Tuning a nanobody against the phage protein Acb1

The starting nanobody sat on Acb1, an anti-CBASS protein from Yersinia phage phiR1-RT, using both its loops and its framework. All structures and outcomes here were computed, and none was measured.

Target: MLTFDEAAEGLYVAAKYSELTLDAIEMLQRELKVPNPVPREKIHSTICYSRVMVPYSVASGSFEVATSGHLEVWNHGSSPLLVLVLDSDYLRCRHQYARAIGATHDFQDYTPHITLSYNVGVLKYPKEKYPIRVVLDREYKEPLKLDWADDLK

Starting nanobody: QVQLVESGGGLVQPGGSLRLSCAASGFTFGDYMDIWVRQAPGKGPEWIAYIADYGGSYRDDSTKGRFTISRDNAKNTLYLQMTSLKPEDTALYYCARYELGPGIKAYRGPGTQVTVSS

Predicted complex (target, then binder):
């Protein structure tokens, strides 16, 4: 039997944050009365999602990710996202590392951020720079497997 | 139990348009990365587009801007808007969902057939 491809395999890389950072994020969600807030255990920042697997080496340790950001709402409509866009040299450098070793990125830009709500509705929020200390706990990576090719024939 | 179900496929003439839908049920809201994949007879799967917490669309140059992915988180529904369809777009179209986090789980639907023919 001739197979026409090996199953395509992508890569997902994300950052998880210190307990003190998670405390600060929860406080922000509470102060703004964010509807449908992202739960503490799911707070993260995506570093990379790639159509191809690359040998990304994850980091761990108390690295400073950001000391400020600003709030934005993305994807206007019935399910707008509230995000904290981070002023993060760390995340930009880690994303650039992934790209340098061959990872793909399907959007025009990489915007480091933390999602605060997957459905914020019409919330009033401050537009100015928001001071917040964001400290890494660890990065993690997972393969994005496409093992359905044989089932789909 | 979780389920993904595609719809909106069918027979269309070259130059036509279709909008595919993928209804997700049983999932909680949150950390999902959603994709459209197609597979033509005798070919391997082709990743068309991804969408994640941006919720916006991105371009895949393989379709030369003819296909646009979107997601409505409130309706838990993923869309693929296809325009200027060509016979080479004939394939079985699948949506898939990755539950992001350590130990990623993947889910897929049964697919919807798109046939582009005169």
């Amino acid at each position: 039997m001739l197979t026409f491809d090996e199953a395509a395999e992508g890569l997902y890389v994300a950052a998880k944050y210190s307990e003190l950072t998670l405390d600060a994020i929860e406080m922000l969600q509470r102060e703004l009365k964010v509807p449908n807030p992202v739960p503490r255990e799911k707070i993260h920042s995506t570093i990379c999602y790639s159509r191809v697997m690359v040998p990304y080496s994850v980091a761990s340790g108390s690295f400073e990710v950001a000391t400020s950001g600003h709030l934005e709402v993305w994807n206007h409509g019935s399910s707008p996202l509230l995000v904290l866009v981070l002023d993060s040299d760390y995340l930009r450098c880690r994303h650039q590392y992934a790209r340098a070793i061959g990872a793909t990125h399907d959007f025009q830009d990489y915007t480091p951020h933390i999602t605060l709500s997957y459905n914020v509705g019409v919330l009033k929020y401050p537009k100015e720079k928001y001071p917040i200390r964001v400290v890494l706990d660890r990065e993690y990576k997972e393969p994005l497997k496409l093992d359905w090719a044989d089932d789909l024939k | 139990q979780v389920q993904l179900v595609e719809s909106g496929g069918g027979l269309v003439q070259p130059g036509g348009s279709l909008r595919l839908s993928c209804a997700a049920s049983g999932f909680t809201f949150g950390d999902y990365m959603d994709i459209w994949v197609r597979q033509a007879p005798g070919k391997g799967p082709e990743w068309i587009a991804y969408i994640a917490d941006y919720g916006g669309s991105y371009r895949d140059d393989s379709t030369k801007g003819r296909f646009t992915i979107s997601r409505d988180n409130a309706k838990n529904t993923l869309y693929l808007q296809m325009t200027s369809l060509k016979p080479e777009d004939t394939a079985l179209y699948y949506c898939a969902r990755y539950e992001l986090g350590p130990g990623i789980k993947a889910y897929r639907g049964p697919g919807t057939q798109v046939t582009v023919s005169s």

Numbering is sequential along each chain. In CDR2, Tyr50 lay against target Tyr49, Arg51 and Asp106, while binder Tyr54 nestled among target Trp74, Phe107 and His113. CDR3 covered target Tyr12 and the stretch from Tyr140 to Trp148, and framework Trp47 and Ile48 made backbone hydrogen bonds to target Arg51. Each variant was built on the working design, the best so far, and compared with it.

1. G55Y, G56N and P102E ranked higher and became the working design. Tyr55 reached target Trp74, where glycine had made no lasting contact, while Asn56 only brushed the surface. Glu102 kept proline's contact with target Tyr140 and added a salt bridge to target Arg138. Either the aromatic contact or the charge pair could explain the gain.

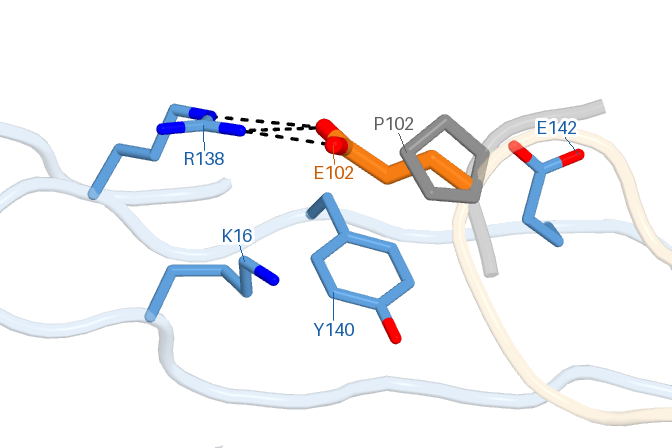
P102E near target Arg138 and Tyr140, with the old side chain gray, the new one orange and target residues blue. Only one of the repeated predictions is pictured each time, with dashes for its possible hydrogen bonds; some don't hold up in repeat predictions, and the text doesn't count them.

2. Y54D with I104V ranked about the same and was not kept. Asp54 exchanged ring packing on target Trp74 for hydrogen bonds to target Tyr49 and His113, and the shorter Val104 lost target Tyr12. Polar gains may have balanced packing losses as the binder shifted.

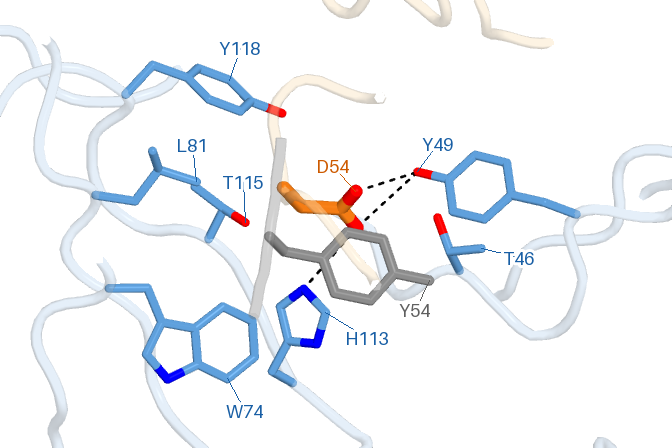
Y54D among target Tyr49, Trp74 and His113.

3. D53V and Y98F left the ranking essentially unchanged and were set aside. Val53 added hydrophobic contact with target Leu81 and Tyr118. Phe98, lacking the hydroxyl, lost the hydrogen bond to the backbone of target Lys145 but picked up target Leu146, possibly an even trade.

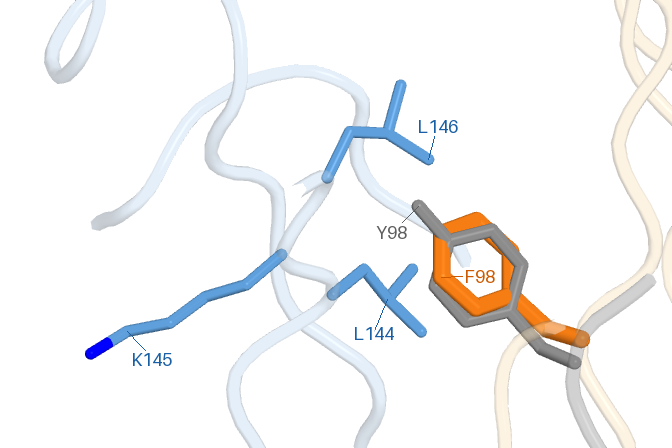
Y98F beside target Leu144, Lys145 and Leu146.

4. Y54D, Y55G and N56G ranked lower. Asp54 hydrogen-bonded to target His113, but Gly55 no longer reached target Trp74, and the binder moved. Restoring both glycines probably cost packing and loosened the loop.

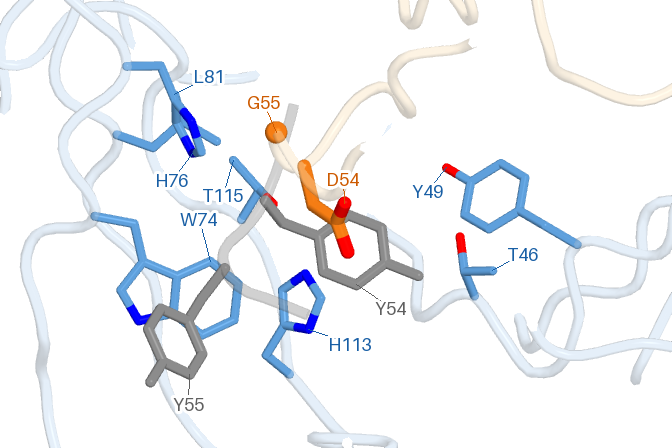
Y54D and Y55G near target Trp74, His76 and His113.

5. The variant with F29P, Y54E and Y98A ranked lower. Pro29 lost target Asn119, and Ala98 gave up target Leu144 and Lys145 for Trp148 in a shifted pose. Glu54 gained a hydrogen bond to target Tyr49, apparently too little to compensate.

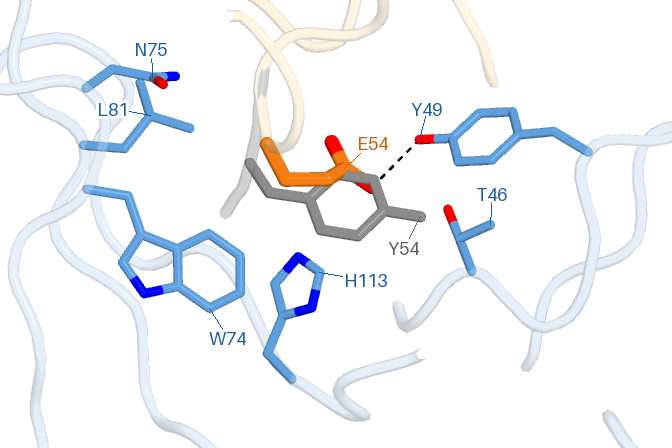
Y54E among target Tyr49, Trp74 and His113.

6. Combining Y50V, Y54W and Y98M lowered the ranking. Trp54 kept its predecessor's partners, but the binder moved. Val50 lost hydrogen bonds to the target backbone at Tyr49 and Asp106, as did Met98 at target Lys145. Hydrophobic replacements can still pack, but cannot stand in for a tyrosine hydroxyl.

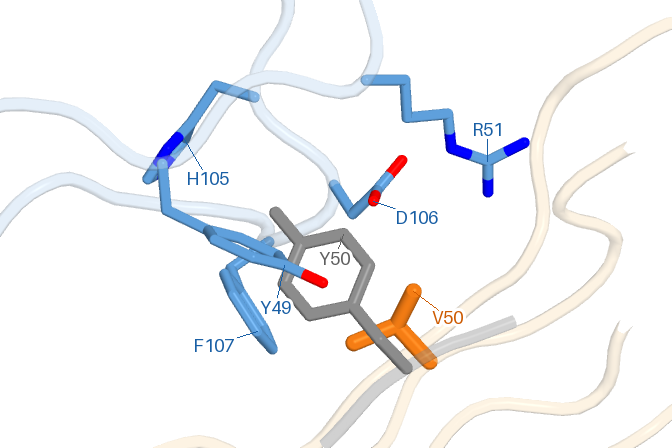
Y50V beside target Tyr49, Asp106 and Phe107.

7. Y50E, D53V and S57I ranked far lower. The binder could not be placed reliably, so its contacts were unknown. Since D53V had been tolerated earlier, one suspect was Glu50, which replaced a packed ring with negative charge near target Asp106. Binder Ile57 could also have contributed.

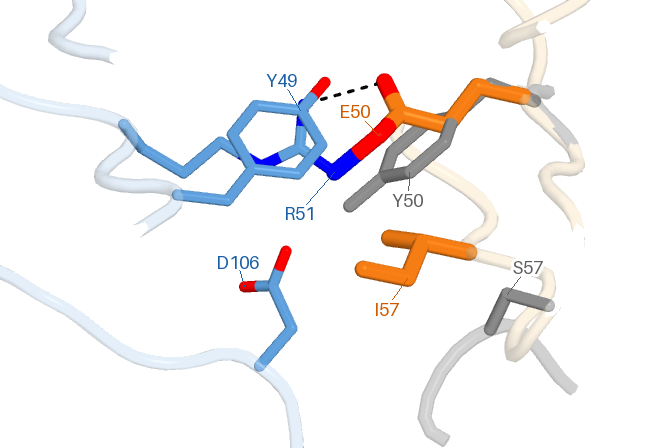
Y50E and S57I near target Tyr49, Arg51 and Asp106, with the old binder laid onto the new pose.

8. M33L plus S57V ranked about level, leaving the working design in place. Leu33 matched methionine's contacts with target Tyr49 and Leu144, a conservative hydrophobic swap. Val57 added contact with target Asp106, while the framework's backbone hydrogen bonds to target Arg51 disappeared.

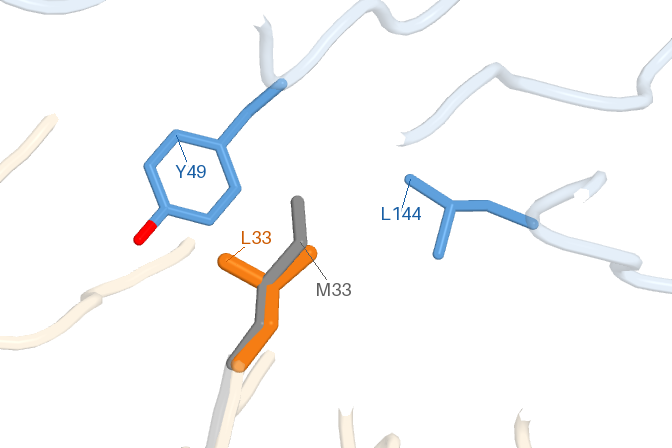
M33L beside target Tyr49 and Leu144.

9. M33L, D53V and Y58N ranked higher and were carried forward. In a shifted pose, Val53 gained target Tyr118, Leu33 kept target Tyr49 but lost Leu144, and Asn58 settled against target Phe107, which tyrosine had only grazed. M33L and D53V had each appeared in level variants, suggesting that Y58N or the combination mattered.

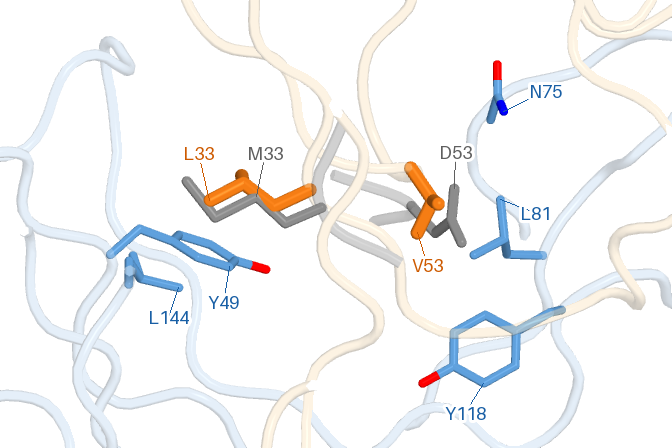
D53V and M33L near target Tyr49, Tyr118 and Leu144.

10. A52T, Y54Q and G101Y made little difference to the ranking and were dropped. Thr52 stayed on target Tyr49 as the binder moved. Gln54 retained only target Trp74, losing Leu81, His113 and Thr115, while Tyr101 reached target Glu41 and Lys42, perhaps offsetting that loss.

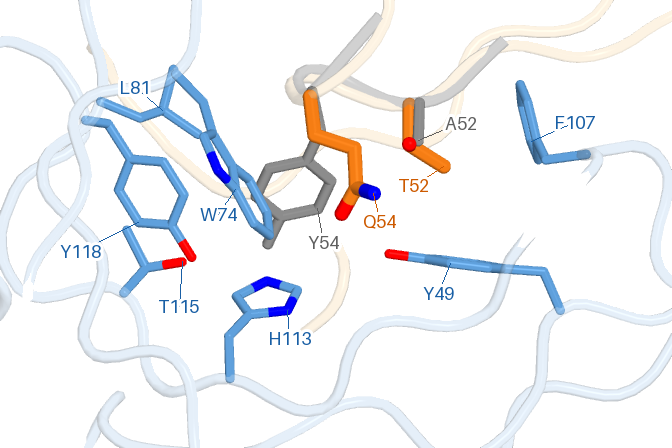
Y54Q and A52T near target Tyr49, Trp74 and His113.

11. With N58A and Y98A, the design ranked lower. Ala58 still touched target Phe107, whereas Ala98 lost the packing and hydrogen bond at target Leu144 and Lys145, meeting target Trp148 instead. That pointed toward Y98A, although the pose changed and neither mutation was tested alone.

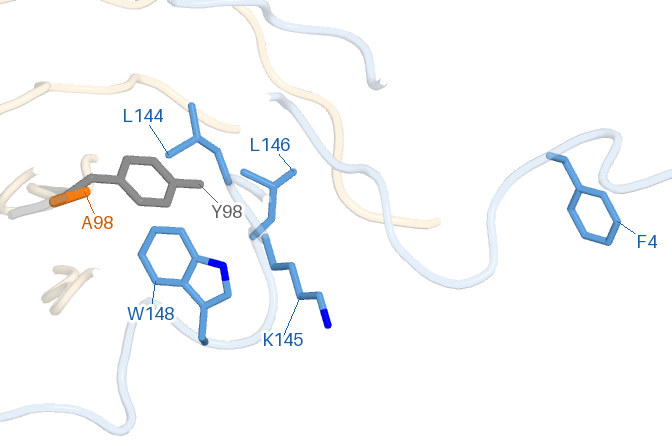
Y98A near target Leu144, Lys145 and Trp148.

12. Y55V, Y98Q and I104F ranked far lower. No dependable pose emerged to explain why. The mutations removed rings that had rested on target Phe107, Leu144 and Lys145, and added bulk where isoleucine had fitted against target Tyr12 and Glu142.

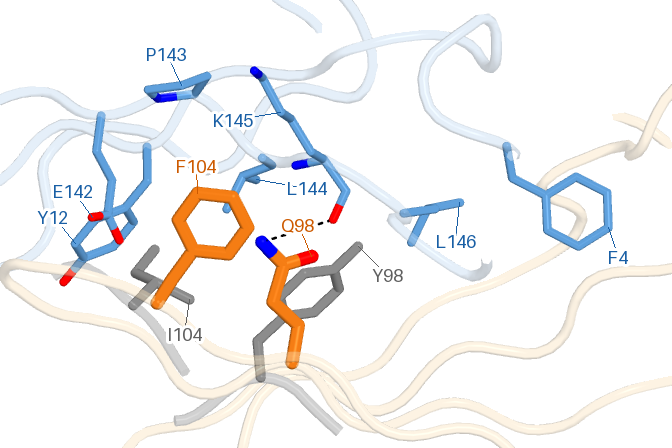
Y98Q and I104F near target Tyr12, Glu142 and Leu144.

13. The ranking held about steady with I104V and A106S, which were not retained. Val104 traded target Tyr12 for Leu144, and Ser106 merely skimmed target Trp148. A smaller branched side chain seemed acceptable at binder position 104.

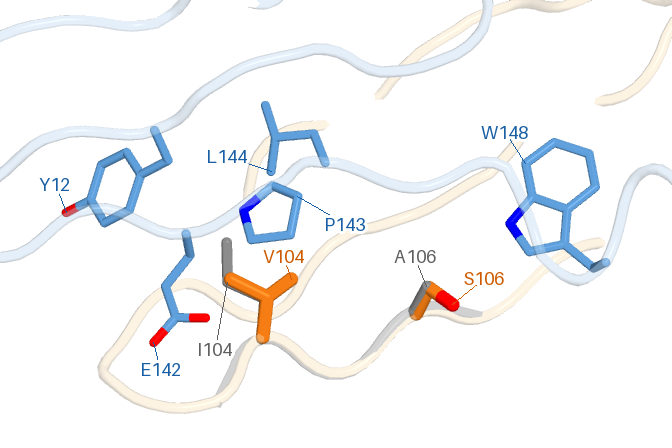
I104V and A106S near target Tyr12, Leu144 and Trp148.

14. Y54D with S57A ranked slightly higher and became the working design. Asp54 hydrogen-bonded to target Tyr49 and His113, both suitable donors for a carboxylate, giving up target Trp74, Leu81 and Thr115. As the pose adjusted, binder Asn56 met target Trp74, and Ala57 replaced Val53 as a backbone partner of target Asn75. Y54D had been level in variant 2, so its value probably depended on its neighbours.

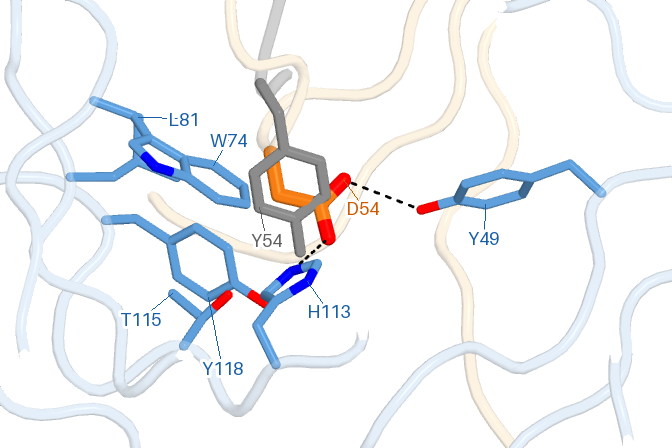
Y54D among target Tyr49, Trp74, His113 and Thr115.

15. F29S, D54W and I104V ranked about the same and were not adopted. Trp54 hydrogen-bonded to target Tyr49 and lay against target Trp74 and Phe107, suggesting that this aromatic pocket accepted a large ring as well as a small acid. Ser29 barely reached target Asn119, and Val104 again lost target Tyr12.

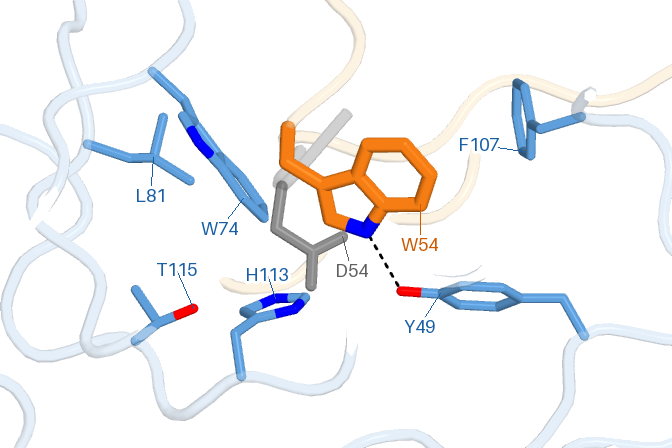
D54W among target Tyr49, Trp74 and Phe107.

16. F29P and Y98A came out roughly level, so the working design stood. Pro29 left target Asn119, and Ala98 lost target Lys145 and only grazed Leu144. New contacts elsewhere, such as framework Pro45 on target Phe4, may have compensated, but the contacts did not clearly explain why Y98A was tolerated here.

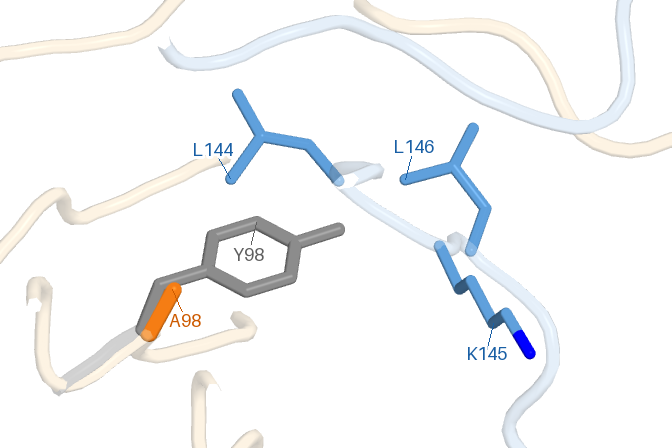
Y98A beside target Leu144, Lys145 and Leu146.

17. Together, D54G, Y55G and N56S ranked far lower. Gly54 lost the hydrogen bonds to target Tyr49 and His113, Gly55 lost target Asn75 and Phe107, and Ser56 touched target Phe107 instead of Trp74. The binder shifted, plausibly because the trimmed loop had fewer anchors and more flexibility.

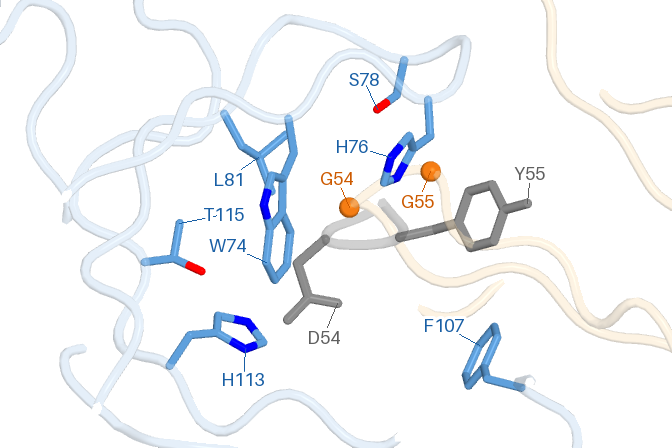
D54G and Y55G near target Trp74, His76, Phe107 and His113.

18. V53L, Y98M and L100W ranked far lower. Leu53 and Trp100 kept their predecessors' partners, but Met98 slid from target Leu144 and Lys145 to Leu146, and framework Trp47 lost target Leu144 and Leu146. The added bulk may have displaced the binder just as it lost a tyrosine anchor.

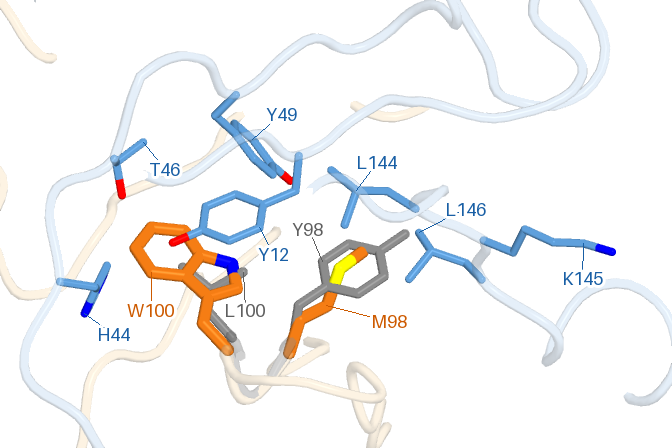
L100W and Y98M near target Tyr12, Tyr49, Leu144 and Leu146.

The best design was variant 14, which ranked far higher than the start and had a confidently predicted interface. It carried M33L, D53V, Y54D, G55Y, G56N, S57A, Y58N and P102E.

Final nanobody: QVQLVESGGGLVQPGGSLRLSCAASGFTFGDYLDIWVRQAPGKGPEWIAYIAVDYNANRDDSTKGRFTISRDNAKNTLYLQMTSLKPEDTALYYCARYELGEGIKAYRGPGTQVTVSS

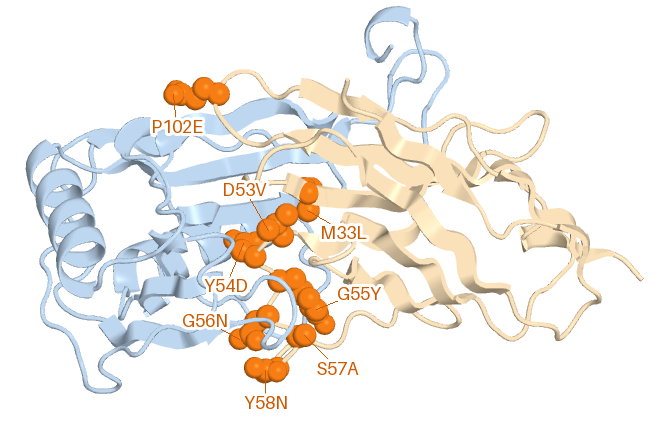
The final complex, with the target pale blue, the binder pale orange and side chains that differ from the start as orange spheres.

The predictions favored a CDR2 that combined packing with hydrogen bonds: Tyr50 bonded to the target backbone, Val53 against target Tyr118, Asp54 paired with target Tyr49 and His113, and Tyr55 and Asn56 against target Phe107 and Trp74. Binder position 54 also accepted aromatic residues. In CDR3 they favored an aromatic at 98 along target Leu144 and Lys145, moderate aliphatic side chains at 100 and 104, and an acid at 102 facing target Arg138. Framework Trp47, Val37 and Tyr94 covered the target's hydrophobic Leu144, Leu146 and Trp148.

The predictions disfavored replacing binder Tyr50 or Tyr55, stripping CDR2 back to glycines and, with one exception, removing the ring at binder position 98. Extra bulk at binder positions 53 and 100 was also suspect. Because every variant combined mutations, these preferences for individual positions remained inferences.